# Nanobody edits against an EsaB/YukD family protein

The target is an EsaB/YukD family protein from unclassified Bacillota.

Target sequence: MKACQNVIVTLTIGDEQLDVELPAFLPVAEVNARVLEMLRALYPQVYGSCTAIRLYDQGAPIAESRTLASCGIWDGASLQGRAVLE

Starting nanobody (both chains numbered sequentially): QVQLQESGGGLVQAGGSLRLSCAASGSIFHHDVFGWYRQAPGKQRELVAAISSLGFRLYANSVKGRFTISRDNAANTVYLQMNSLKPEDTAVYYCNVVDMRTGDDGETYWGQGTQVTVSS

The two are predicted to dock like this:
Amino acid sequence: MKACQNVIVTLTIGDEQLDVELPAFLPVAEVNARVLEMLRALYPQVYGSCTAIRLYDQGAPIAESRTLASCGIWDGASLQGRAVLE
Amino acid sequence: QVQLQESGGGLVQAGGSLRLSCAASGSIFHHDVFGWYRQAPGKQRELVAAISSLGFRLYANSVKGRFTISRDNAANTVYLQMNSLKPEDTAVYYCNVVDMRTGDDGETYWGQGTQVTVSS
Repeated sequence: MKACQNVIVTLTIGDEQLDVELPAFLPVAEVNARVLEMLRALYPQVYGSCTAIRLYDQGAPIAESRTLASCGIWDGASLQGRAVLE
Repeated sequence: QVQLQESGGGLVQAGGSLRLSCAASGSIFHHDVFGWYRQAPGKQRELVAAISSLGFRLYANSVKGRFTISRDNAANTVYLQMNSLKPEDTAVYYCNVVDMRTGDDGETYWGQGTQVTVSS
């Protein structure tokens, strides 16, 4: 399994600051979907109505067609998340 | 219906380690998220760590670098390895599981809890 390498990042979203282990070589679109799935499970009163999440590195959105590795995002990075309510 | 049984709690000295187990019985498949939570006296229950069926892991910042969540799907068991324990980690630890197939709040099942006490 060539795509099994993970990175540990700090995700700041809403009032939460979380350490998240994310696959470095999957498309960011897939990473975003799985992060949202976990947030909906763990914080349903906050994220249960959210349909998407967007990740940011130093204020810039991380393009969903890329990978974290291709964006140079490795262990110890600080990412920001923004949930979209629908 | 799912039933969860936590084990592995106890009394340990600061700096020590404990490993909690959460054994699940019943039908848990595909799109589940397991979580470990803790509640200290006089405080609100807080998330400690979570793991998805695909192995995505998430940790509260307060346990960064000290706790590790893992799962053994063949045994339907989730573990929390707790290293470098501090007195402030003293709490009742609860396991839960959320079945994400419903898409609503999900069906949530809780264990009964296991006490962890860290002495100085």

All structures and outcomes described here are unverified computational predictions, not measurements.

## Mutant 1

With p.Leu58His, the binder is predicted to bind much less avidly. Its CDR2 residue Leu58 rests against target Leu18, Val20 and Leu42, whereas the mutant has no reliable placement. A polar imidazole probably suits this hydrophobic patch poorly. The starting design remains the baseline.

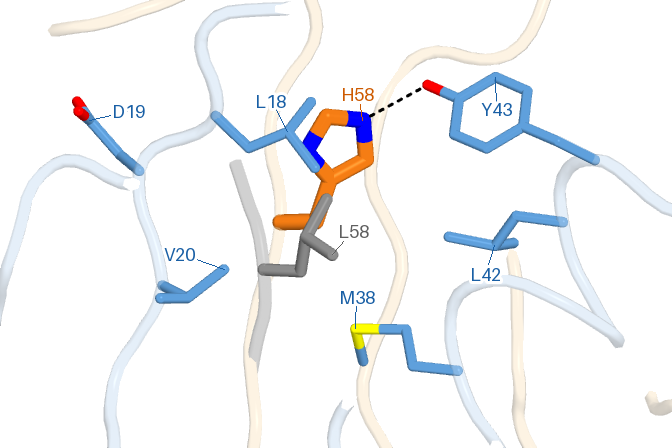
Binder edit p.Leu58His near target Leu18, Val20 and Leu42, with the old side chain gray, the new one orange and target residues blue. The close-ups each come from a single predicted structure, whose polar contacts are dashed; the text counts only contacts that most of the models share.

## Mutant 2

The double edit p.Ile51Pro/p.Val98Phe seems, in the model, to hurt binding severely. In the baseline, Ile51 (CDR2) grazes target Met38 and Val98 (CDR3) meets target Ala41. The mutant yields no trustworthy complex and is dropped. Proline could distort the backbone, or phenylalanine could crowd the interface.

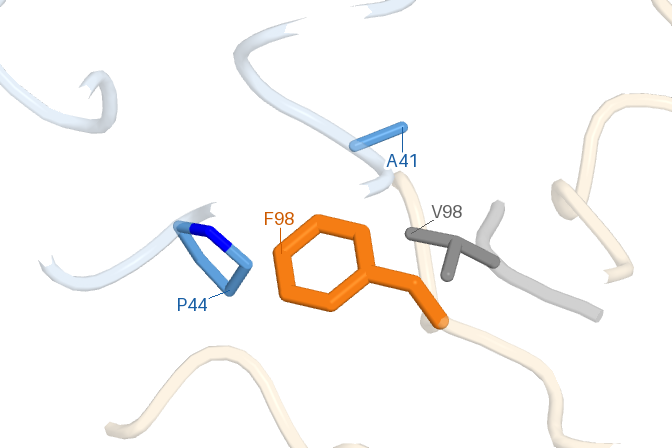
Binder edit p.Val98Phe near target Ala41 and Pro44.

## Mutant 3

For p.Leu58Tyr, predicted affinity falls sharply. The contacts of this CDR2 position with target Leu18, Val20 and Leu42 give way to an uncertain binding mode. Ring size or the cost of burying a hydroxyl could be responsible. Leucine stays.

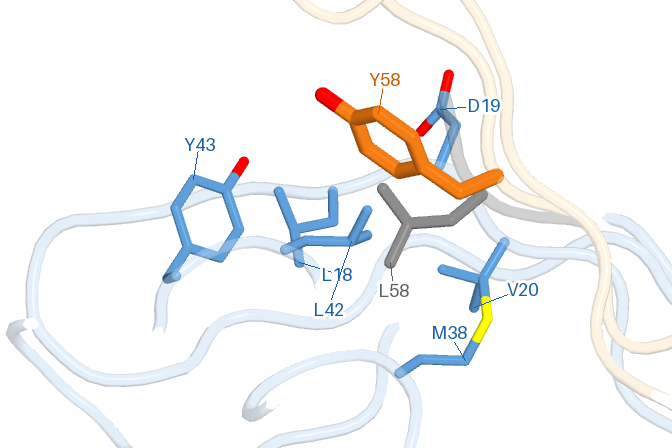
Binder edit p.Leu58Tyr near target Leu18, Val20 and Leu42.

## Mutant 4

Against the target, p.Ser52Gly/p.Leu54Phe/p.Leu58Tyr/p.Asp105Ser makes for a worse predicted binder. In CDR2, Gly52 retains little of serine's contact with target Met38, while Phe54 reaches target Leu26 as well as Arg34. Tyr58 now has a defined position against target Leu18 and Val20, but target Leu42 loses both this partner and binder Val33. Ser105 (CDR3) only brushes the target.

Binder Ser53 and Gly55 gain hydrogen bonds to target Arg34 and Asn6, respectively, but the lost packing may matter more. None of the edits is kept.

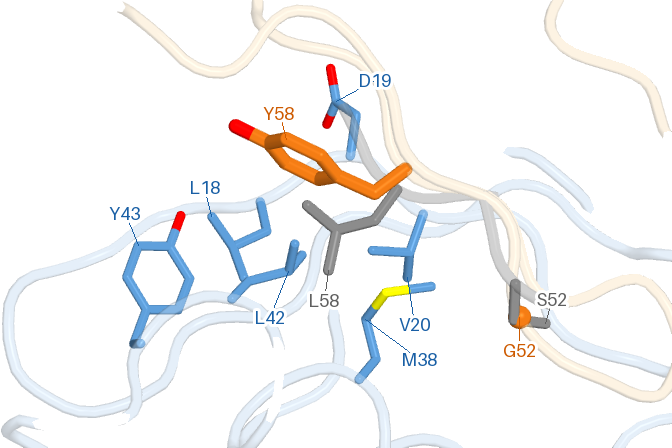
Binder edits p.Leu58Tyr/p.Ser52Gly near target Leu18, Val20, Met38 and Leu42.

## Mutant 5

With p.Ala50Val, the binder is expected to grip far worse. Its Ala50, in CDR2, lies against target Leu42, and with valine no dependable complex emerges. The space probably cannot accommodate a branched side chain, so alanine stays.

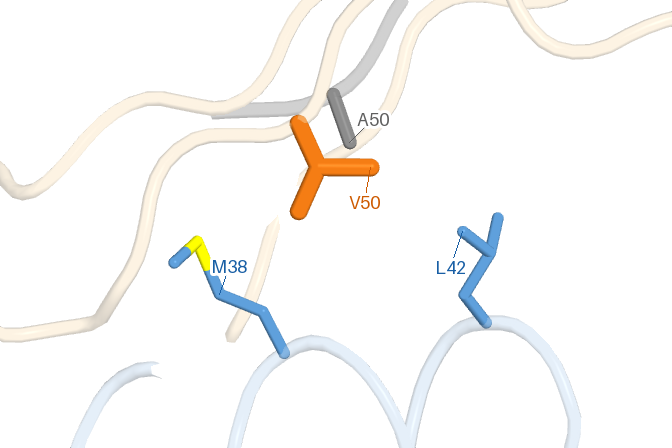
Binder edit p.Ala50Val near target Met38 and Leu42.

## Mutant 6

With p.Leu54Tyr/p.Arg57Lys, both in CDR2, the binder is predicted to bind more avidly. Tyr54 lies against target Arg34 as leucine does, and Lys57 preserves arginine's salt bridge and main-chain hydrogen bond with target Glu21. The gain appears between them, where binder Phe56 adds contacts with target Leu26, Val31 and Val35. Better seating of that ring may explain the result, although neither edit can be credited alone. This mutant becomes the baseline.

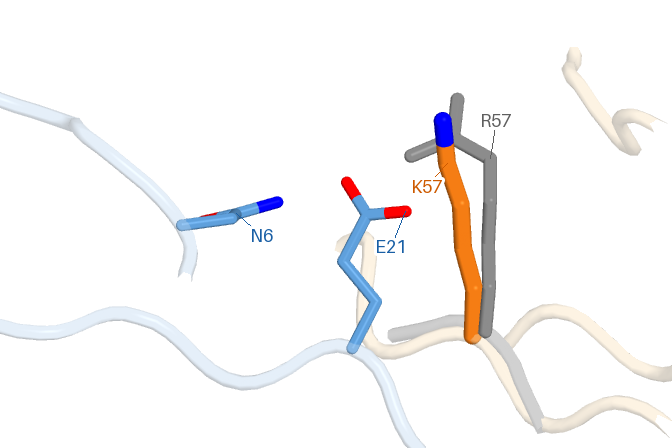
Binder edit p.Arg57Lys near target Asn6 and Glu21.

## Mutant 7

The edit p.Tyr59Val seems to hurt modelled binding. This CDR2 position keeps its main-chain hydrogen bond to target Asp19, but binder Phe56 loses target Leu26 and binder Leu58 loses target Leu42. Binder Met100 picks up target Glu37. Tyrosine may help position its hydrophobic neighbours, and it is retained.

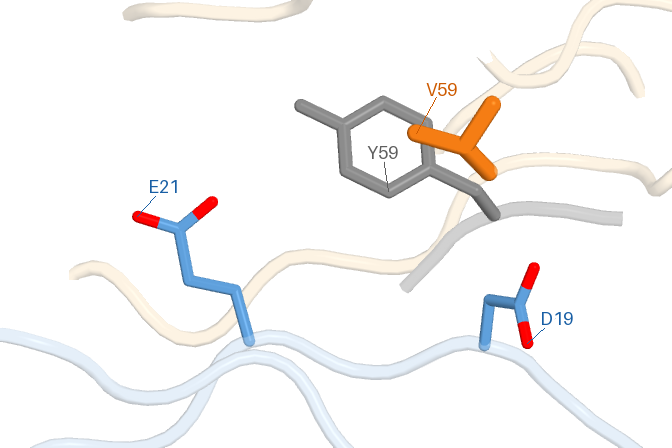
Binder edit p.Tyr59Val near target Asp19 and Glu21.

## Mutant 8

For p.Tyr54Leu/p.Phe56Leu, both in CDR2, computed affinity falls. Leu54 keeps contact with target Arg34 and adds a hydrogen bond to it through the binder backbone. Leu56 reaches target Met38 but gives up phenylalanine's contacts with Pro23, Leu26 and Val31, and binder Ser52 leaves target Met38. The smaller side chain plausibly underfills the site, though reverting position 54 may contribute. The baseline stands.

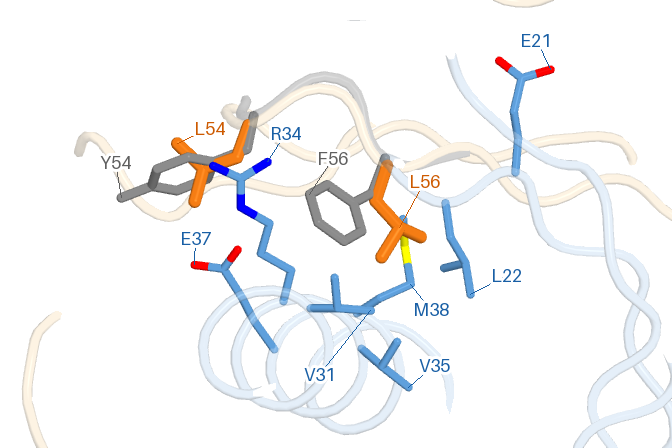
Binder edits p.Phe56Leu/p.Tyr54Leu near target Leu22, Val31, Arg34, Val35 and Met38.

## Mutant 9

The CDR2 pair p.Tyr54Arg/p.Tyr59Arg makes for a worse binder in the model. Arg59 adds a salt bridge with target Asp19, but Arg54 replaces packing against target Arg34 with a nearby like charge. Binder Phe56 loses target Leu22 and Leu26, and binder Ser52 loses target Met38. Repulsion and looser packing probably outweigh the new ion pair, and both tyrosines stay.

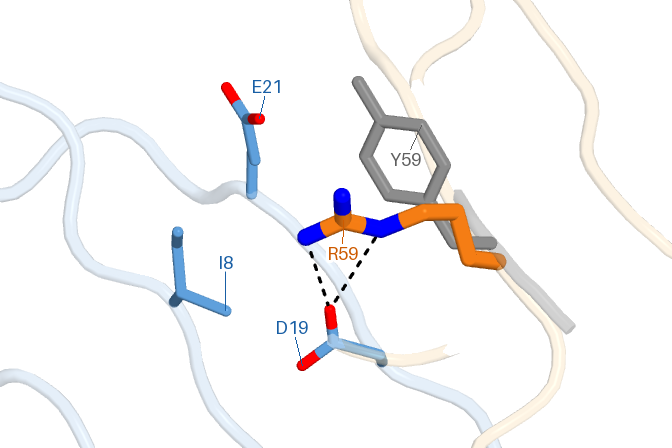
Binder edit p.Tyr59Arg near target Asp19 and Glu21.

## Mutant 10

With p.Ser52Thr/p.Tyr54Leu/p.Phe56Tyr/p.Lys57Pro, the predicted grip is far weaker. In the baseline these CDR2 residues engage, respectively, target Met38, Arg34, the hydrophobic site around Val31, and Glu21. The mutant cannot be placed with confidence and is discarded. Proline lacks both lysine's charge and its backbone NH, and Tyr56 brings a hydroxyl to a largely nonpolar site, but the cause is not isolated.

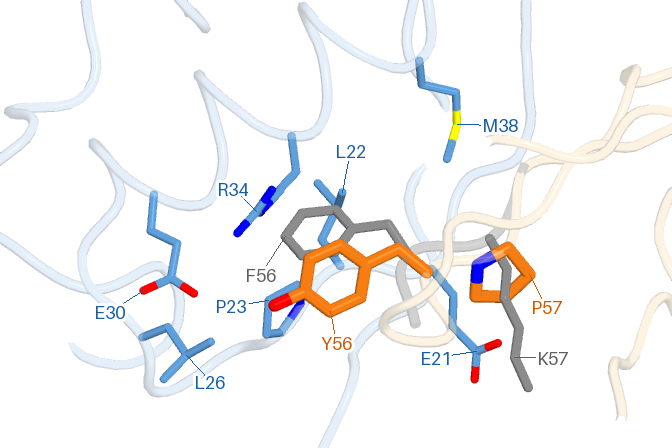
Binder edits p.Phe56Tyr/p.Lys57Pro near target Glu21, Leu22, Pro23 and Leu26.

## Mutant 11

With p.Ala50Ser/p.Tyr54Gln, the binder is expected to bind less avidly. Both CDR2 positions keep their partners, target Leu42 and Arg34 respectively, and binder Met100 gains target Glu37. These contacts do not explain the decline; added polarity beside leucine or loss of the aromatic ring might. Neither edit is kept.

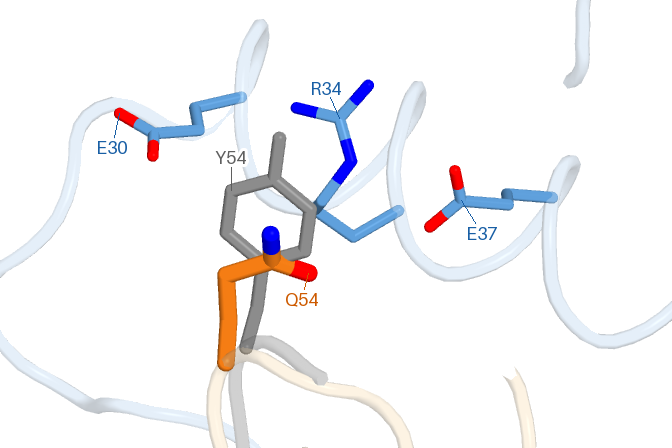
Binder edit p.Tyr54Gln near target Glu30, Arg34 and Glu37.

## Mutant 12

The edit p.Leu58Phe seems to help predicted binding greatly. The CDR2 ring keeps leucine's contacts with target Leu18, Val20 and Leu42 and extends to Val35, Met38 and Leu39. It apparently fills a hydrophobic pocket between strand and helix more completely. Because phenylalanine fits, the difficulty with tyrosine in mutant 3 probably lies in its hydroxyl, although the baselines differ. This mutant becomes the baseline.

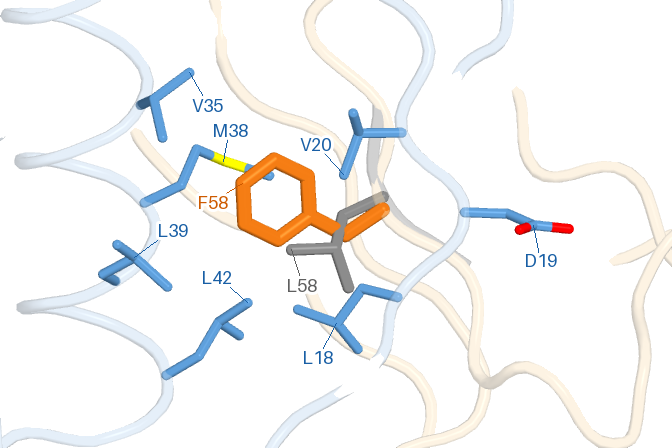
Binder edit p.Leu58Phe near target Leu18, Val20, Val35, Met38, Leu39 and Leu42.

## Mutant 13

For p.Val33Ile, computed affinity stays about level. This CDR1 residue keeps target Met38 and Ala41 and trades Leu42 for Glu37. The extra carbon seems to shift the contact along the helix without net benefit, and the baseline keeps valine.

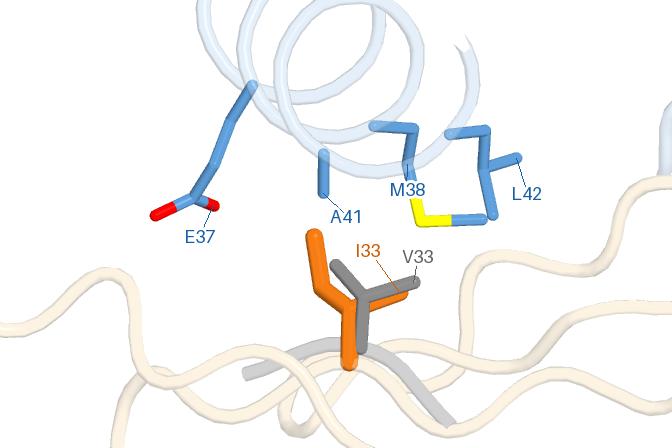
Binder edit p.Val33Ile near target Glu37, Met38, Ala41 and Leu42.

## Mutant 14

Against the target, p.Val33Tyr makes for a much worse predicted binder. The CDR1 tyrosine touches target Met38 and forms a hydrogen bond to Glu37, but loses Ala41 and Leu42. The ring is probably too bulky to sit well against the helix, and the edit is dropped.

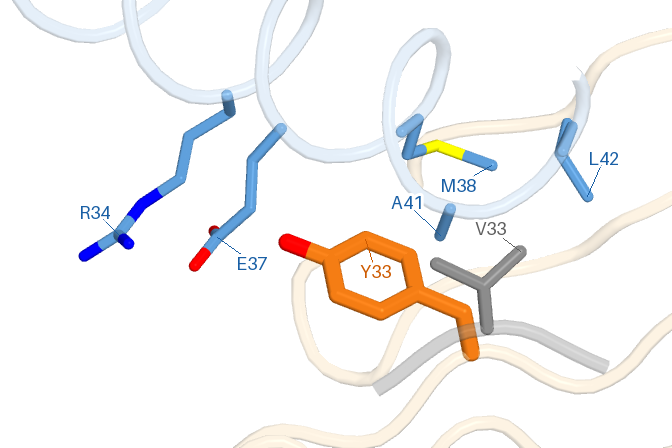
Binder edit p.Val33Tyr near target Glu37, Met38, Ala41 and Leu42.

## Mutant 15

With p.Gly55Tyr/p.Phe56Gly/p.Phe58Pro/p.Tyr59Lys, all in CDR2, the binder is expected to grip far worse. Gly56 forfeits the ring's hydrophobic contacts, and Pro58 retains only target Met38 and Leu42. Lys59 keeps the main-chain bond to target Asp19 but no longer packs against it. The binder shifts position, and new contacts, including those of Tyr55 with target Glu37 and Met38, apparently cannot replace the two phenylalanines. The baseline is unchanged.

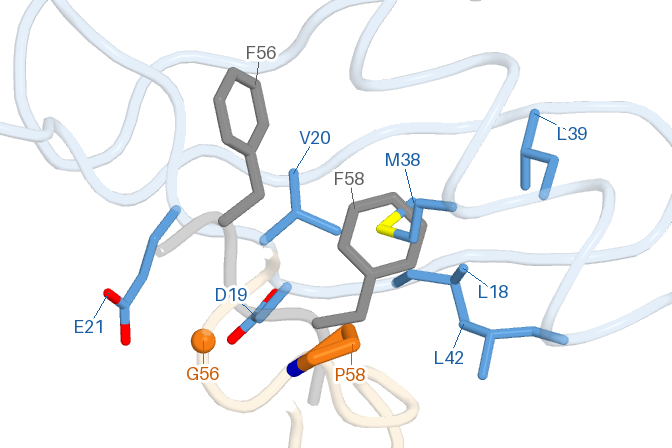
Binder edits p.Phe58Pro/p.Phe56Gly near target Leu18, Val20, Glu21, Met38 and Leu42.

## Mutant 16

With p.Asp32Asn/p.Val33Ile/p.Ser53Asp/p.Met100Phe, the binder is predicted to bind more avidly. Positions 32 (CDR1) and 53 (CDR2) make no lasting target contact before or after. Ile33 (CDR1) keeps target Met38 and exchanges Ala41 and Leu42 for Glu37, while Phe100 (CDR3) meets target Glu37 in place of Arg40 and Ala41. Binder His31 gains packing and a hydrogen bond with target Glu37, and framework Leu47 gains target Tyr43.

This convergence on the glutamate may explain the improvement. Ile33 alone is neutral, so the other edits or the combination are likely responsible. All four are kept.

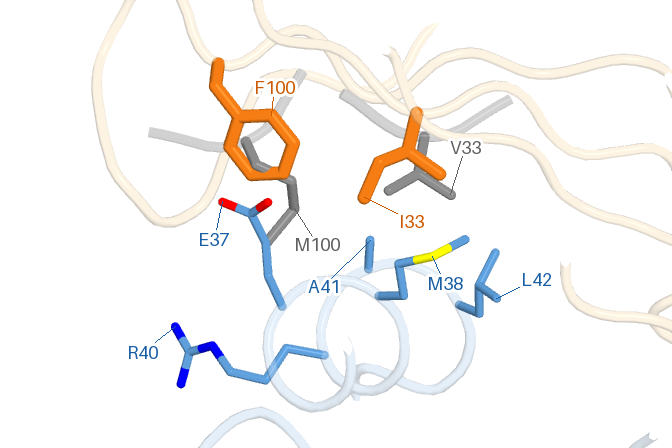
Binder edits p.Val33Ile/p.Met100Phe near target Glu37, Met38, Arg40 and Ala41.

## Final design and target preferences

Mutant 16 is the best design, with a confidently modelled interface and far stronger predicted binding than the start. It carries p.Asp32Asn/p.Val33Ile/p.Ser53Asp/p.Leu54Tyr/p.Arg57Lys/p.Leu58Phe/p.Met100Phe.

Final sequence: QVQLQESGGGLVQAGGSLRLSCAASGSIFHHNIFGWYRQAPGKQRELVAAISDYGFKFYANSVKGRFTISRDNAANTVYLQMNSLKPEDTAVYYCNVVDFRTGDDGETYWGQGTQVTVSS

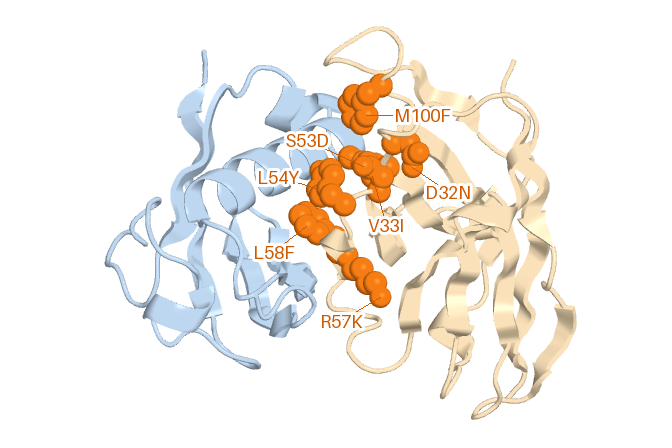
The final complex, with the target pale blue, the binder pale orange and side chains that differ from the start as orange spheres.

The predictions favor an interface led by CDR2, with nonpolar rings at binder positions 56 and 58. Phe58 fills the pocket between target Leu18 and Val20 and the helix from Val35 to Leu42, while Phe56 covers the adjoining site around target Leu22, Leu26 and Val31. Binder Lys57 and Tyr59 hydrogen-bond through their main chains to target Glu21 and Asp19, and the better designs keep a basic residue at 57 and tyrosine at 59.

Along the target helix, the models favor a small residue at binder position 50, valine or isoleucine at 33, and tyrosine at 54, beside target Arg34. In the final complex, binder His31 and Tyr54 hydrogen-bond to target Glu37, and binder Asp105 forms a salt bridge with target Arg40.

The predictions disfavor polar rings at binder position 58 and added bulk in the form of valine at 50 or tyrosine at 33. Combinations that shrink Phe56, introduce proline into CDR2 or place a positive charge beside target Arg34 also fare poorly. New polar bonds do not appear to make up for lost hydrophobic packing.